# Fitting a minibinder to a streptococcal DUF4325 domain

A site rich in exposed backbone poses a double problem: a binder must replace the water around its polar groups while also covering the nonpolar side chains between them. The DUF4325 domain-containing protein of Streptococcus offers such a site, formed by loops and the first turns of neighbouring helices.

Target sequence: MKRIELEFEDKTLIGLYGRSFGINVFDKQVKNEAKDESKVILVFPRYIETVGSSFAQGLLSEDLERFGYEYVRNKYQIVSETKGFEKQFWRGFVNE

Starting 81-residue minibinder: SMRQRFKDGVKSMKEQLKGFDTKAEVMELAQHLLVFFKENAKLAGGFYDELKVLIKELKKENNVEIQKEKLSALMQRVIEN

Computed backbone of the complex, before any changes:
């Protein structure tokens, strides 16, 4: 099980928005570390209080396109000190 | 200060807006900004109602660059207030 502590240069960020931003964070901080791992824990800093659906979809888009929702839901665990953050993160992946 | 932190949060969201390519991204940020204003109602003041009106306008707009410009302008006024 691989634990990845995400970091953002702008410490005034309170929310993560935008698909291309998600893709960039995956490419820079997740892709190589998650390669060949069956379980990955993504830890979000406490200063990040919200996450947009487009960001979350962008972040996991490569694995979603290749392997589908069930694979991604089982591989990635979302951890944050912000209450309800995990639910926010996965909200955009439920297509109804 | 609480006021400066509120303005910094709006400023940070305004910077992220620059990278958006779709209406969906703009609308998602606008809705979150509305929640952020509601959670900070005293600091947001009359901008809460202005944003509600703007969101209705943005729903009708399909030109992403116009959407970004309008939302950015409101956010800038909040930052400068």

Binder helices 1 and 2 lie against target residues T12 to R19 and G52 to S54. All structures and binding outcomes here are computed, and none has been tested by experiment. Each variant is made from, and compared with, the best design so far, called the parent sequence. Residues belong to the binder unless assigned to the target.

## 1. E25→Q and L29→A

In helix 2, E25 rests on target G18 and hydrogen bonds to the backbone of target R19, while L29 lies against target Y17. The predicted binding outlook is strongly negative, and no reliable bound arrangement emerges. A neutral amide may grip the backbone less firmly than a carboxylate, and alanine offers tyrosine little surface. Either loss could be responsible.

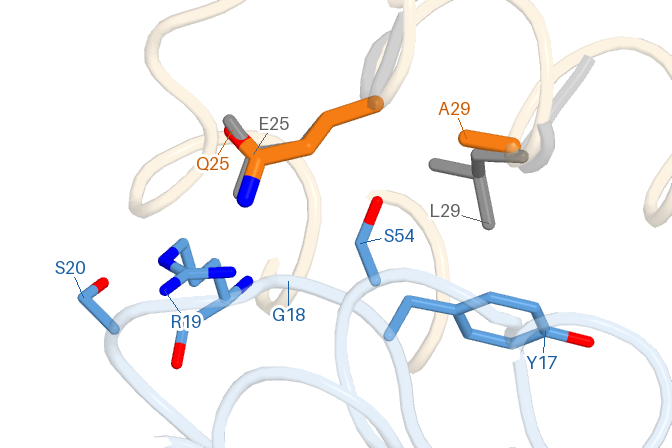
E25→Q and L29→A are laid onto the parent's pose near target Y17, G18 and R19, with old side chains gray, new ones orange and target residues blue. The close-ups each come from a single predicted structure, whose polar contacts are dashed; some don't hold up in repeat predictions, and the text doesn't count them.

## 2. F20→H and E25→Y

F20, in the loop after helix 1, covers target Y17 and G18, beside the backbone bond made by E25. Given these mutations, expected binding is greatly diminished. The binder finds no definite position, plausibly because histidine is a more polar cover and tyrosine cannot mimic a carboxylate.

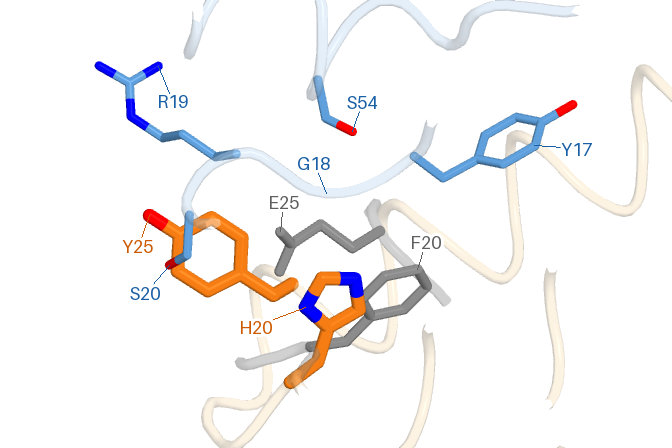
E25→Y and F20→H appear with target Y17, G18 and R19.

## 3. R5→E, D8→S, M13→S and F20→P

Along helix 1, R5 has no lasting target contact, D8 meets target T12 and M13 grazes target I14. Loop residue F20 covers target Y17 and G18. When all four mutations enter the parent sequence, predicted binding declines sharply and the docking becomes uncertain. Proline removes the aromatic ring and may distort the loop, but the other mutations could also contribute.

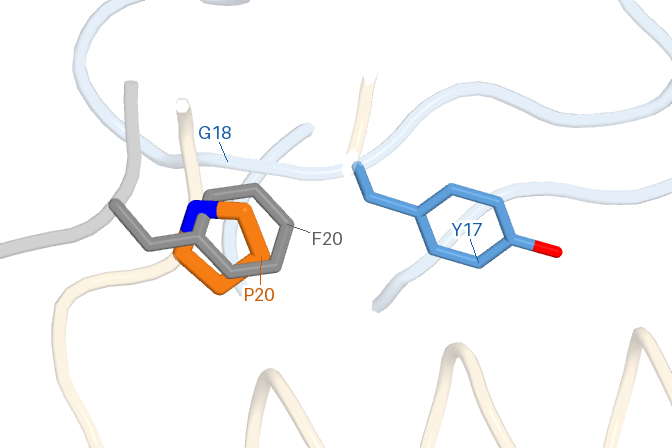
F20→P is shown beside target Y17 and G18.

## 4. G9→A

G9, in helix 1, only brushes target I14. The predicted effect of G9→A is that binding gets stronger. The added methyl group sits against target I14, probably filling a small gap, and alanine also favors a helix more than glycine does. This variant becomes the parent sequence.

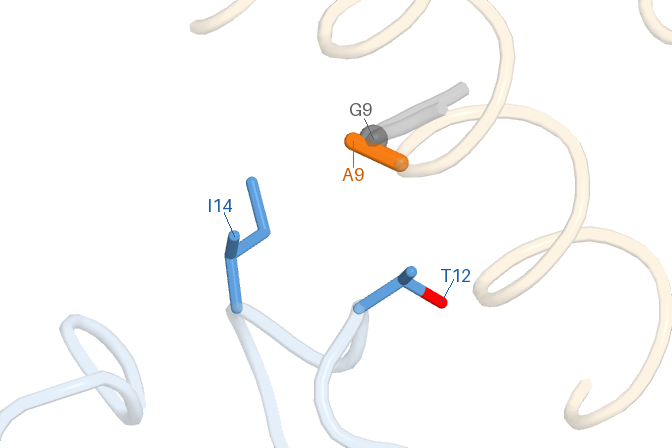
G9→A is shown with target T12 and I14.

## 5. F20→L and L29→A

Both original residues contact target Y17, and F20 also reaches target G18. The modelled binding outlook is negative. L20 keeps the tyrosine contact but loses the glycine, while A29 scarcely reaches the tyrosine. Elsewhere, Q16 leaves target F21, E28 loses its backbone bond to target S54, S12 gains contact with target T12, and E39 approaches the like-charged target E49.

Smaller side chains seem to let the interface shift. Since a defined complex survives L29→A here, E25→Q may have mattered in variant 1, although the parent sequences differ.

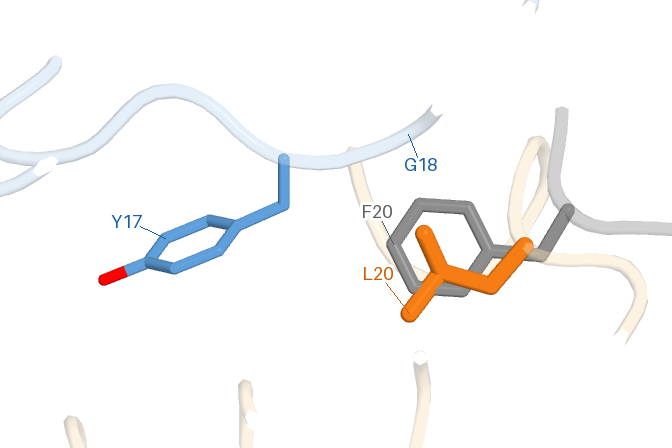
F20→L appears beside target Y17 and G18.

## 6. Q16→H and E25→S

Q16, in helix 1, hydrogen bonds to the backbone of target G15 and Y17 and touches target L13 and F21. E25 bonds to the backbone of target R19. Given this pair, expected binding is much weaker, with no dependable complex. Histidine probably cannot reproduce the donor and acceptor geometry of glutamine, and serine may be too short to replace glutamate.

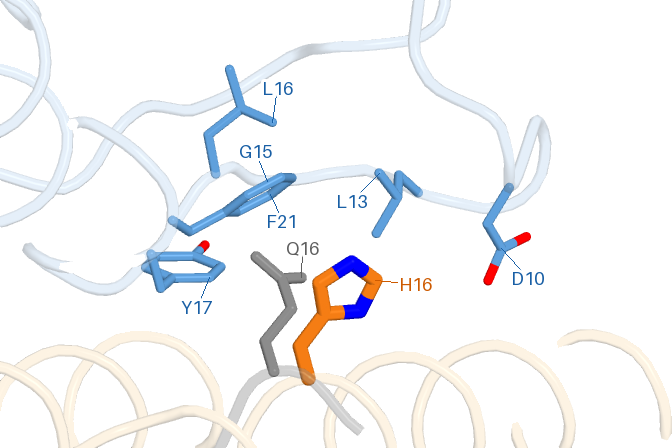
Q16→H is shown among target L13, G15, Y17 and F21.

## 7. D8→Q, A9→L, S12→F and E25→D

D8 and A9 meet target T12 and I14, respectively. S12 touches target L13 and hydrogen bonds to target D10, while E25 holds the backbone of target R19. With these mutations introduced, predicted binding falls steeply and no clear placement remains. Leucine and phenylalanine may crowd helix 1 away from the target, and aspartate shortens the carboxylate's reach.

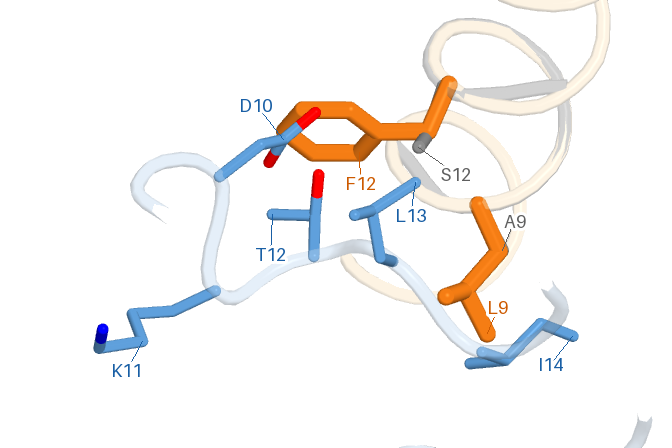
S12→F and A9→L are laid onto the parent's pose near target D10, L13 and I14.

## 8. D8→E and F20→R

D8 rests on target T12, and F20 on target Y17 and G18. The computed effect is that binding gets far weaker, leaving the complex poorly defined. D8→E conserves charge, so replacing a nonpolar ring with flexible, charged arginine is the likelier cause, though the pair does not establish this.

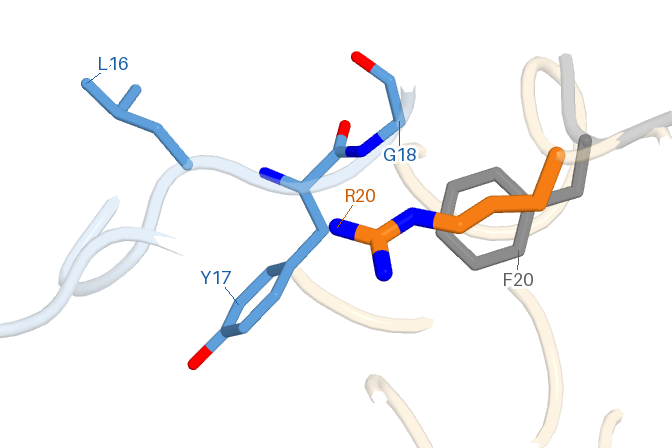
F20→R is laid onto the parent's pose beside target L16, Y17 and G18.

## 9. L29→I and H32→N

These helix 2 residues both lie against target Y17. H32 also hydrogen bonds to it and touches target T50. The predicted outlook is strongly negative, without a trustworthy bound structure. Asparagine remains polar but lacks the ring's packing surface, and β-branched isoleucine may suit both the helix and the tyrosine less well than leucine.

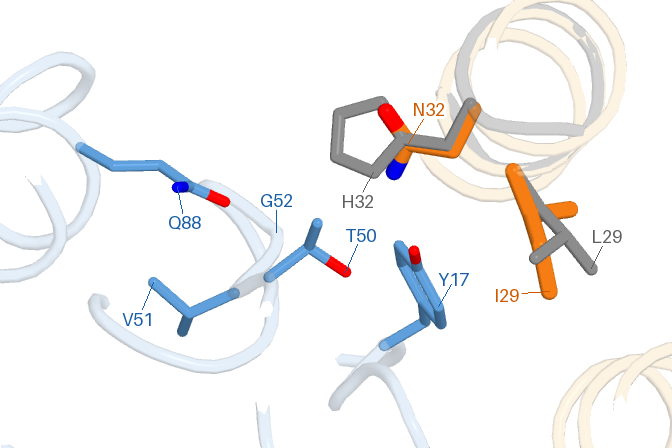
H32→N and L29→I are laid onto the parent's pose near target Y17 and T50.

## 10. S12→T, F20→L, E28→K and L29→F

E28, in helix 2, lies over target G52 and S53, hydrogen bonding to the backbone of target S53 and S54 and to the hydroxyl of target S53. S12 contacts target D10 and L13, while F20 and L29 meet target Y17. Given these mutations, expected binding is severely diminished, and the binder cannot be placed reliably.

The first turn of a helix exposes backbone NH groups that suit a carboxylate, and lysine cannot accept their hydrogen bonds. This is a plausible cause, although the other three mutations prevent a firm assignment.

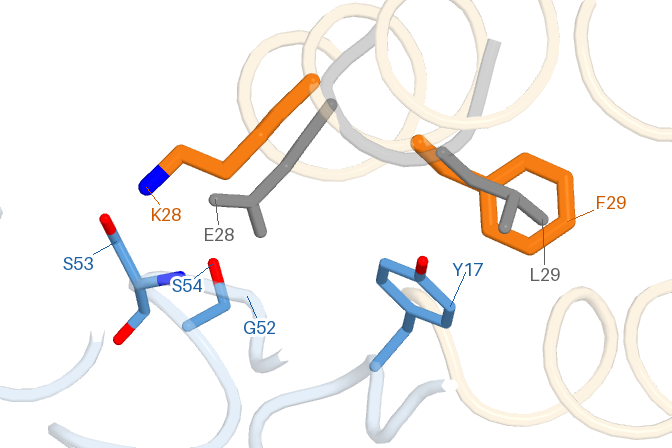
E28→K and L29→F are laid onto the parent's pose near target Y17, G52, S53 and S54.

## 11. F20→W

F20 spans target Y17 and G18. When tryptophan alone is introduced, modelled binding declines drastically and no settled complex appears. Aromatic character is therefore insufficient here, and the larger double ring probably exceeds the available space.

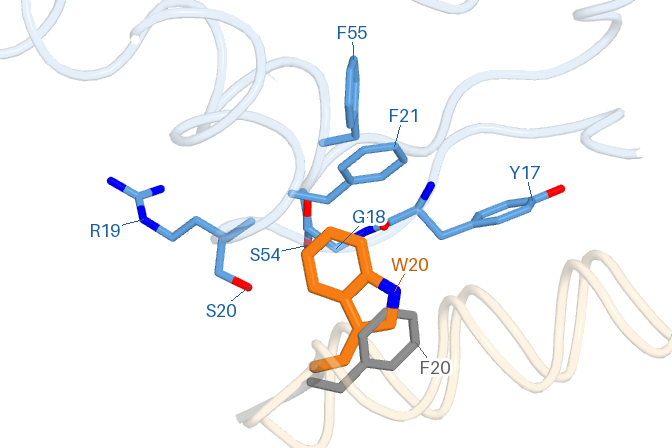
F20→W is laid onto the parent's pose near target Y17, G18 and F21.

## 12. L29→M and F36→E

L29 contacts target Y17, and F36, farther along helix 2, covers target I14. The predicted effect is much weaker binding, with no convincing orientation. Putting a charge against isoleucine is probably costly, while the contribution of the milder methionine mutation remains unknown.

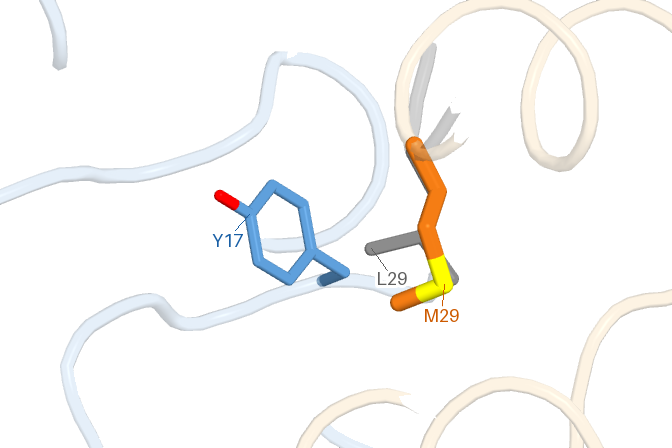
L29→M appears beside target Y17.

## 13. Q16→N and L29→I

Q16 bridges the backbone of target G15 and Y17, and L29 leans on that same tyrosine. The computed outlook is strongly negative, and the bound geometry is unresolved. Both mutations preserve chemical type but alter shape: asparagine may fall short of the backbone, and isoleucine, also present in variant 9, branches closer to the helix.

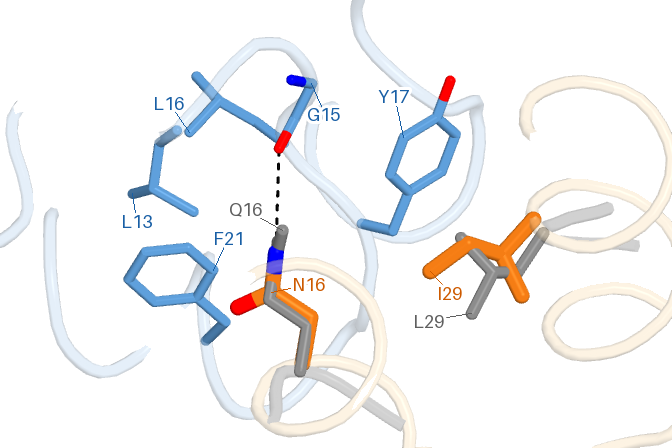
Q16→N and L29→I are shown with target L13, G15, Y17 and F21.

## 14. A73→S

A73 lies in helix 4 and makes no persistent target contact. Given A73→S, expected binding is essentially unaltered. Serine also stays clear of the target, which probably explains the tolerance. The parent sequence keeps A73.

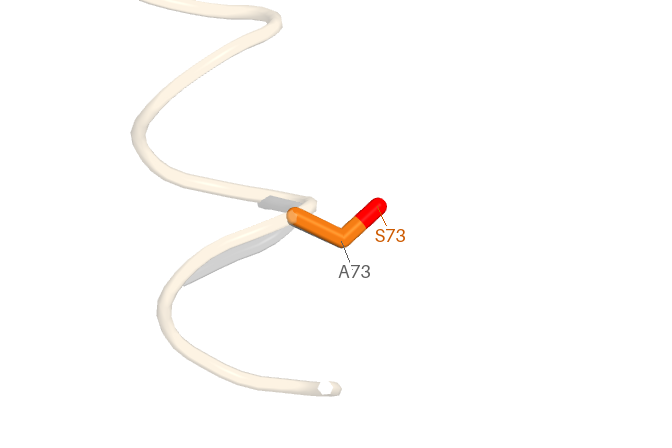
A73→S is shown with no target residue close enough to draw.

## 15. V35→I and F36→Y

In helix 2, V35 has no regular target partner, while F36 covers target I14. When both mutations are introduced, predicted binding improves. Y36 preserves the aromatic contact, and I35 remains outside the interface. The hydroxyl might suit a partly exposed edge, but the contacts show no new bond and neither mutation can be credited alone. Both join A9 in the parent sequence.

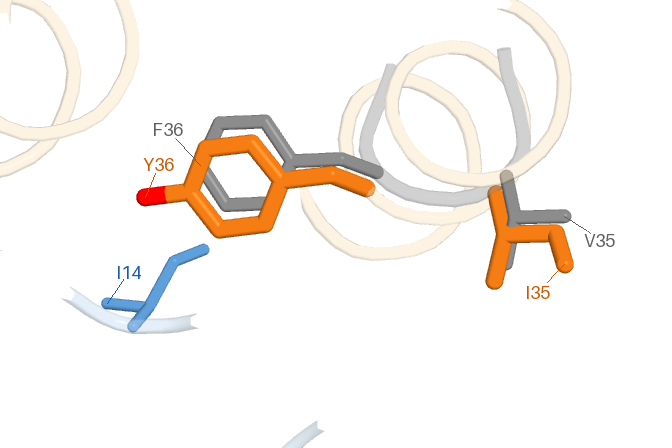
F36→Y and V35→I appear with target I14.

## 16. M13→V and F20→S

M13 now lies against target I14 and Y17, and F20 still covers target Y17 and G18. The expected effect is that binding gets far weaker. No reliable docking remains, perhaps because both shorter side chains withdraw nonpolar surface from around the target tyrosine.

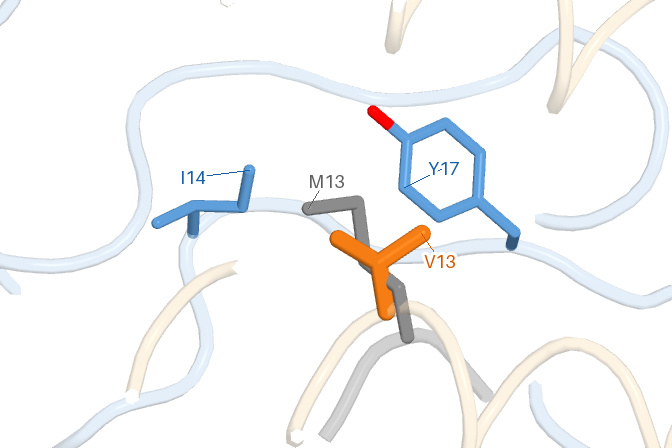
M13→V is shown beside target I14 and Y17.

## 17. S12→G, A41→P, S72→A and E80→D

S12 hydrogen bonds to target D10 and touches target L13. Loop residue A41 and helix 4 residues S72 and E80 have no sustained target contacts. The predicted binding outlook is positive.

G12 only skims its two neighbours on the target, M13 loses contact with target Y17, and the other new residues stay off the interface. These contacts do not explain the gain. Proline might stiffen its loop, or alanine steady helix 4. All four mutations are carried forward.

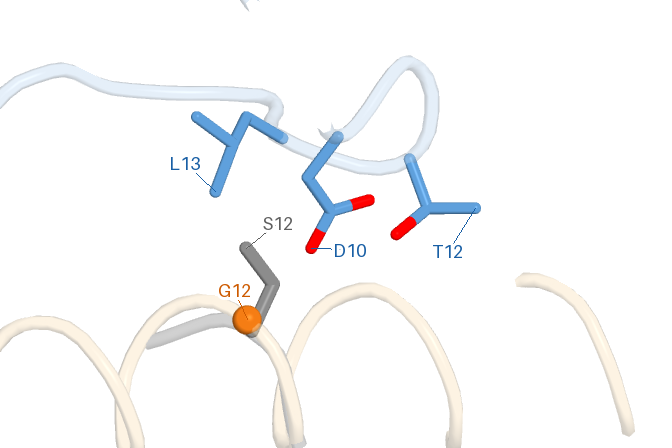
S12→G appears with target D10, T12 and L13.

## 18. L17→A and T22→S

Neither L17 in helix 1 nor T22 in the following loop consistently touches the target. Given these mutations, expected binding is improved. The replacements make no lasting contact either, so any benefit is presumably indirect, perhaps through the seating of nearby Q16 and F20. Both enter the parent sequence.

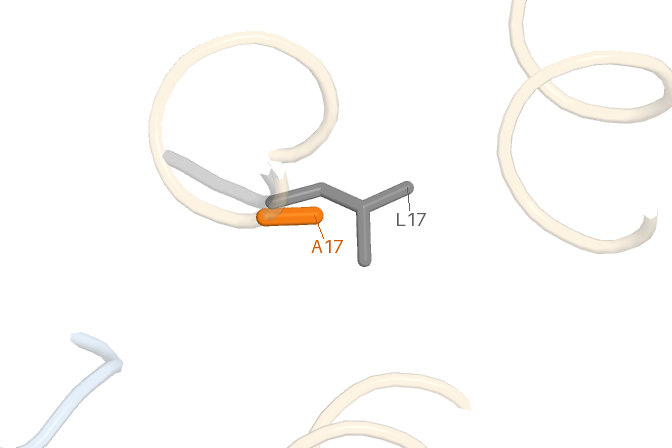
L17→A is shown with no target residue within drawing range.

## 19. D21→E

D21 follows F20 in the loop and has no stable target contact. The predicted effect is that binding gets neither appreciably stronger nor weaker. E21 keeps the charge and likewise stays off the target, so its extra length probably matters little. The parent sequence retains D21.

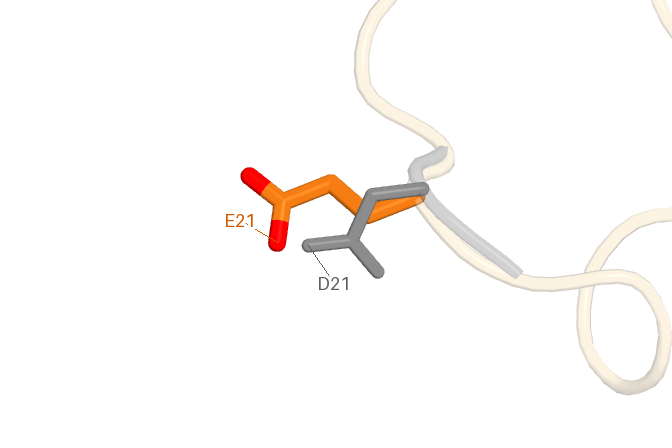
D21→E is shown with no target residue near enough to include.

## The resulting design and the needs of the site

Variant 18 is the best overall, with predicted binding far better than that of the starting design. It carries G9→A, S12→G, L17→A, T22→S, V35→I, F36→Y, A41→P, S72→A and E80→D.

Final sequence: SMRQRFKDAVKGMKEQAKGFDSKAEVMELAQHLLIYFKENPKLAGGFYDELKVLIKELKKENNVEIQKEKLAALMQRVIDN

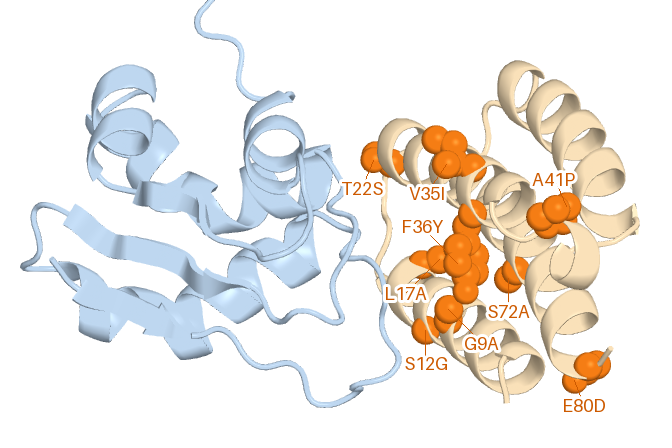
The final complex shows the target in pale blue and the binder in pale orange, with side chains that differ from the start as orange spheres.

The predictions favor three polar side chains long enough to reach the target backbone: the amide of Q16 at target G15 and Y17, the carboxylate of E25 at target R19, and that of E28 at target S53 and S54. Around target Y17, they favor phenylalanine at binder position 20, leucine at 29 and a hydrogen-bonding histidine at 32. Target I14 is best served by a small alanine at 9, methionine at 13 and an aromatic ring at 36, with D8 resting on target T12 nearby.

The predictions disfavor variants that shorten the polar anchors, neutralize or reverse the two glutamates, resize the side chains around target Y17, crowd positions 9 and 12, or put a charge at 36. Most of these preferences are inferred from combined mutations, and only the benefit of G9→A and the cost of F20→W are isolated. Overall, the computed results favor keeping the central contacts intact and seeking gains through modest changes around target I14 and in the supporting scaffold.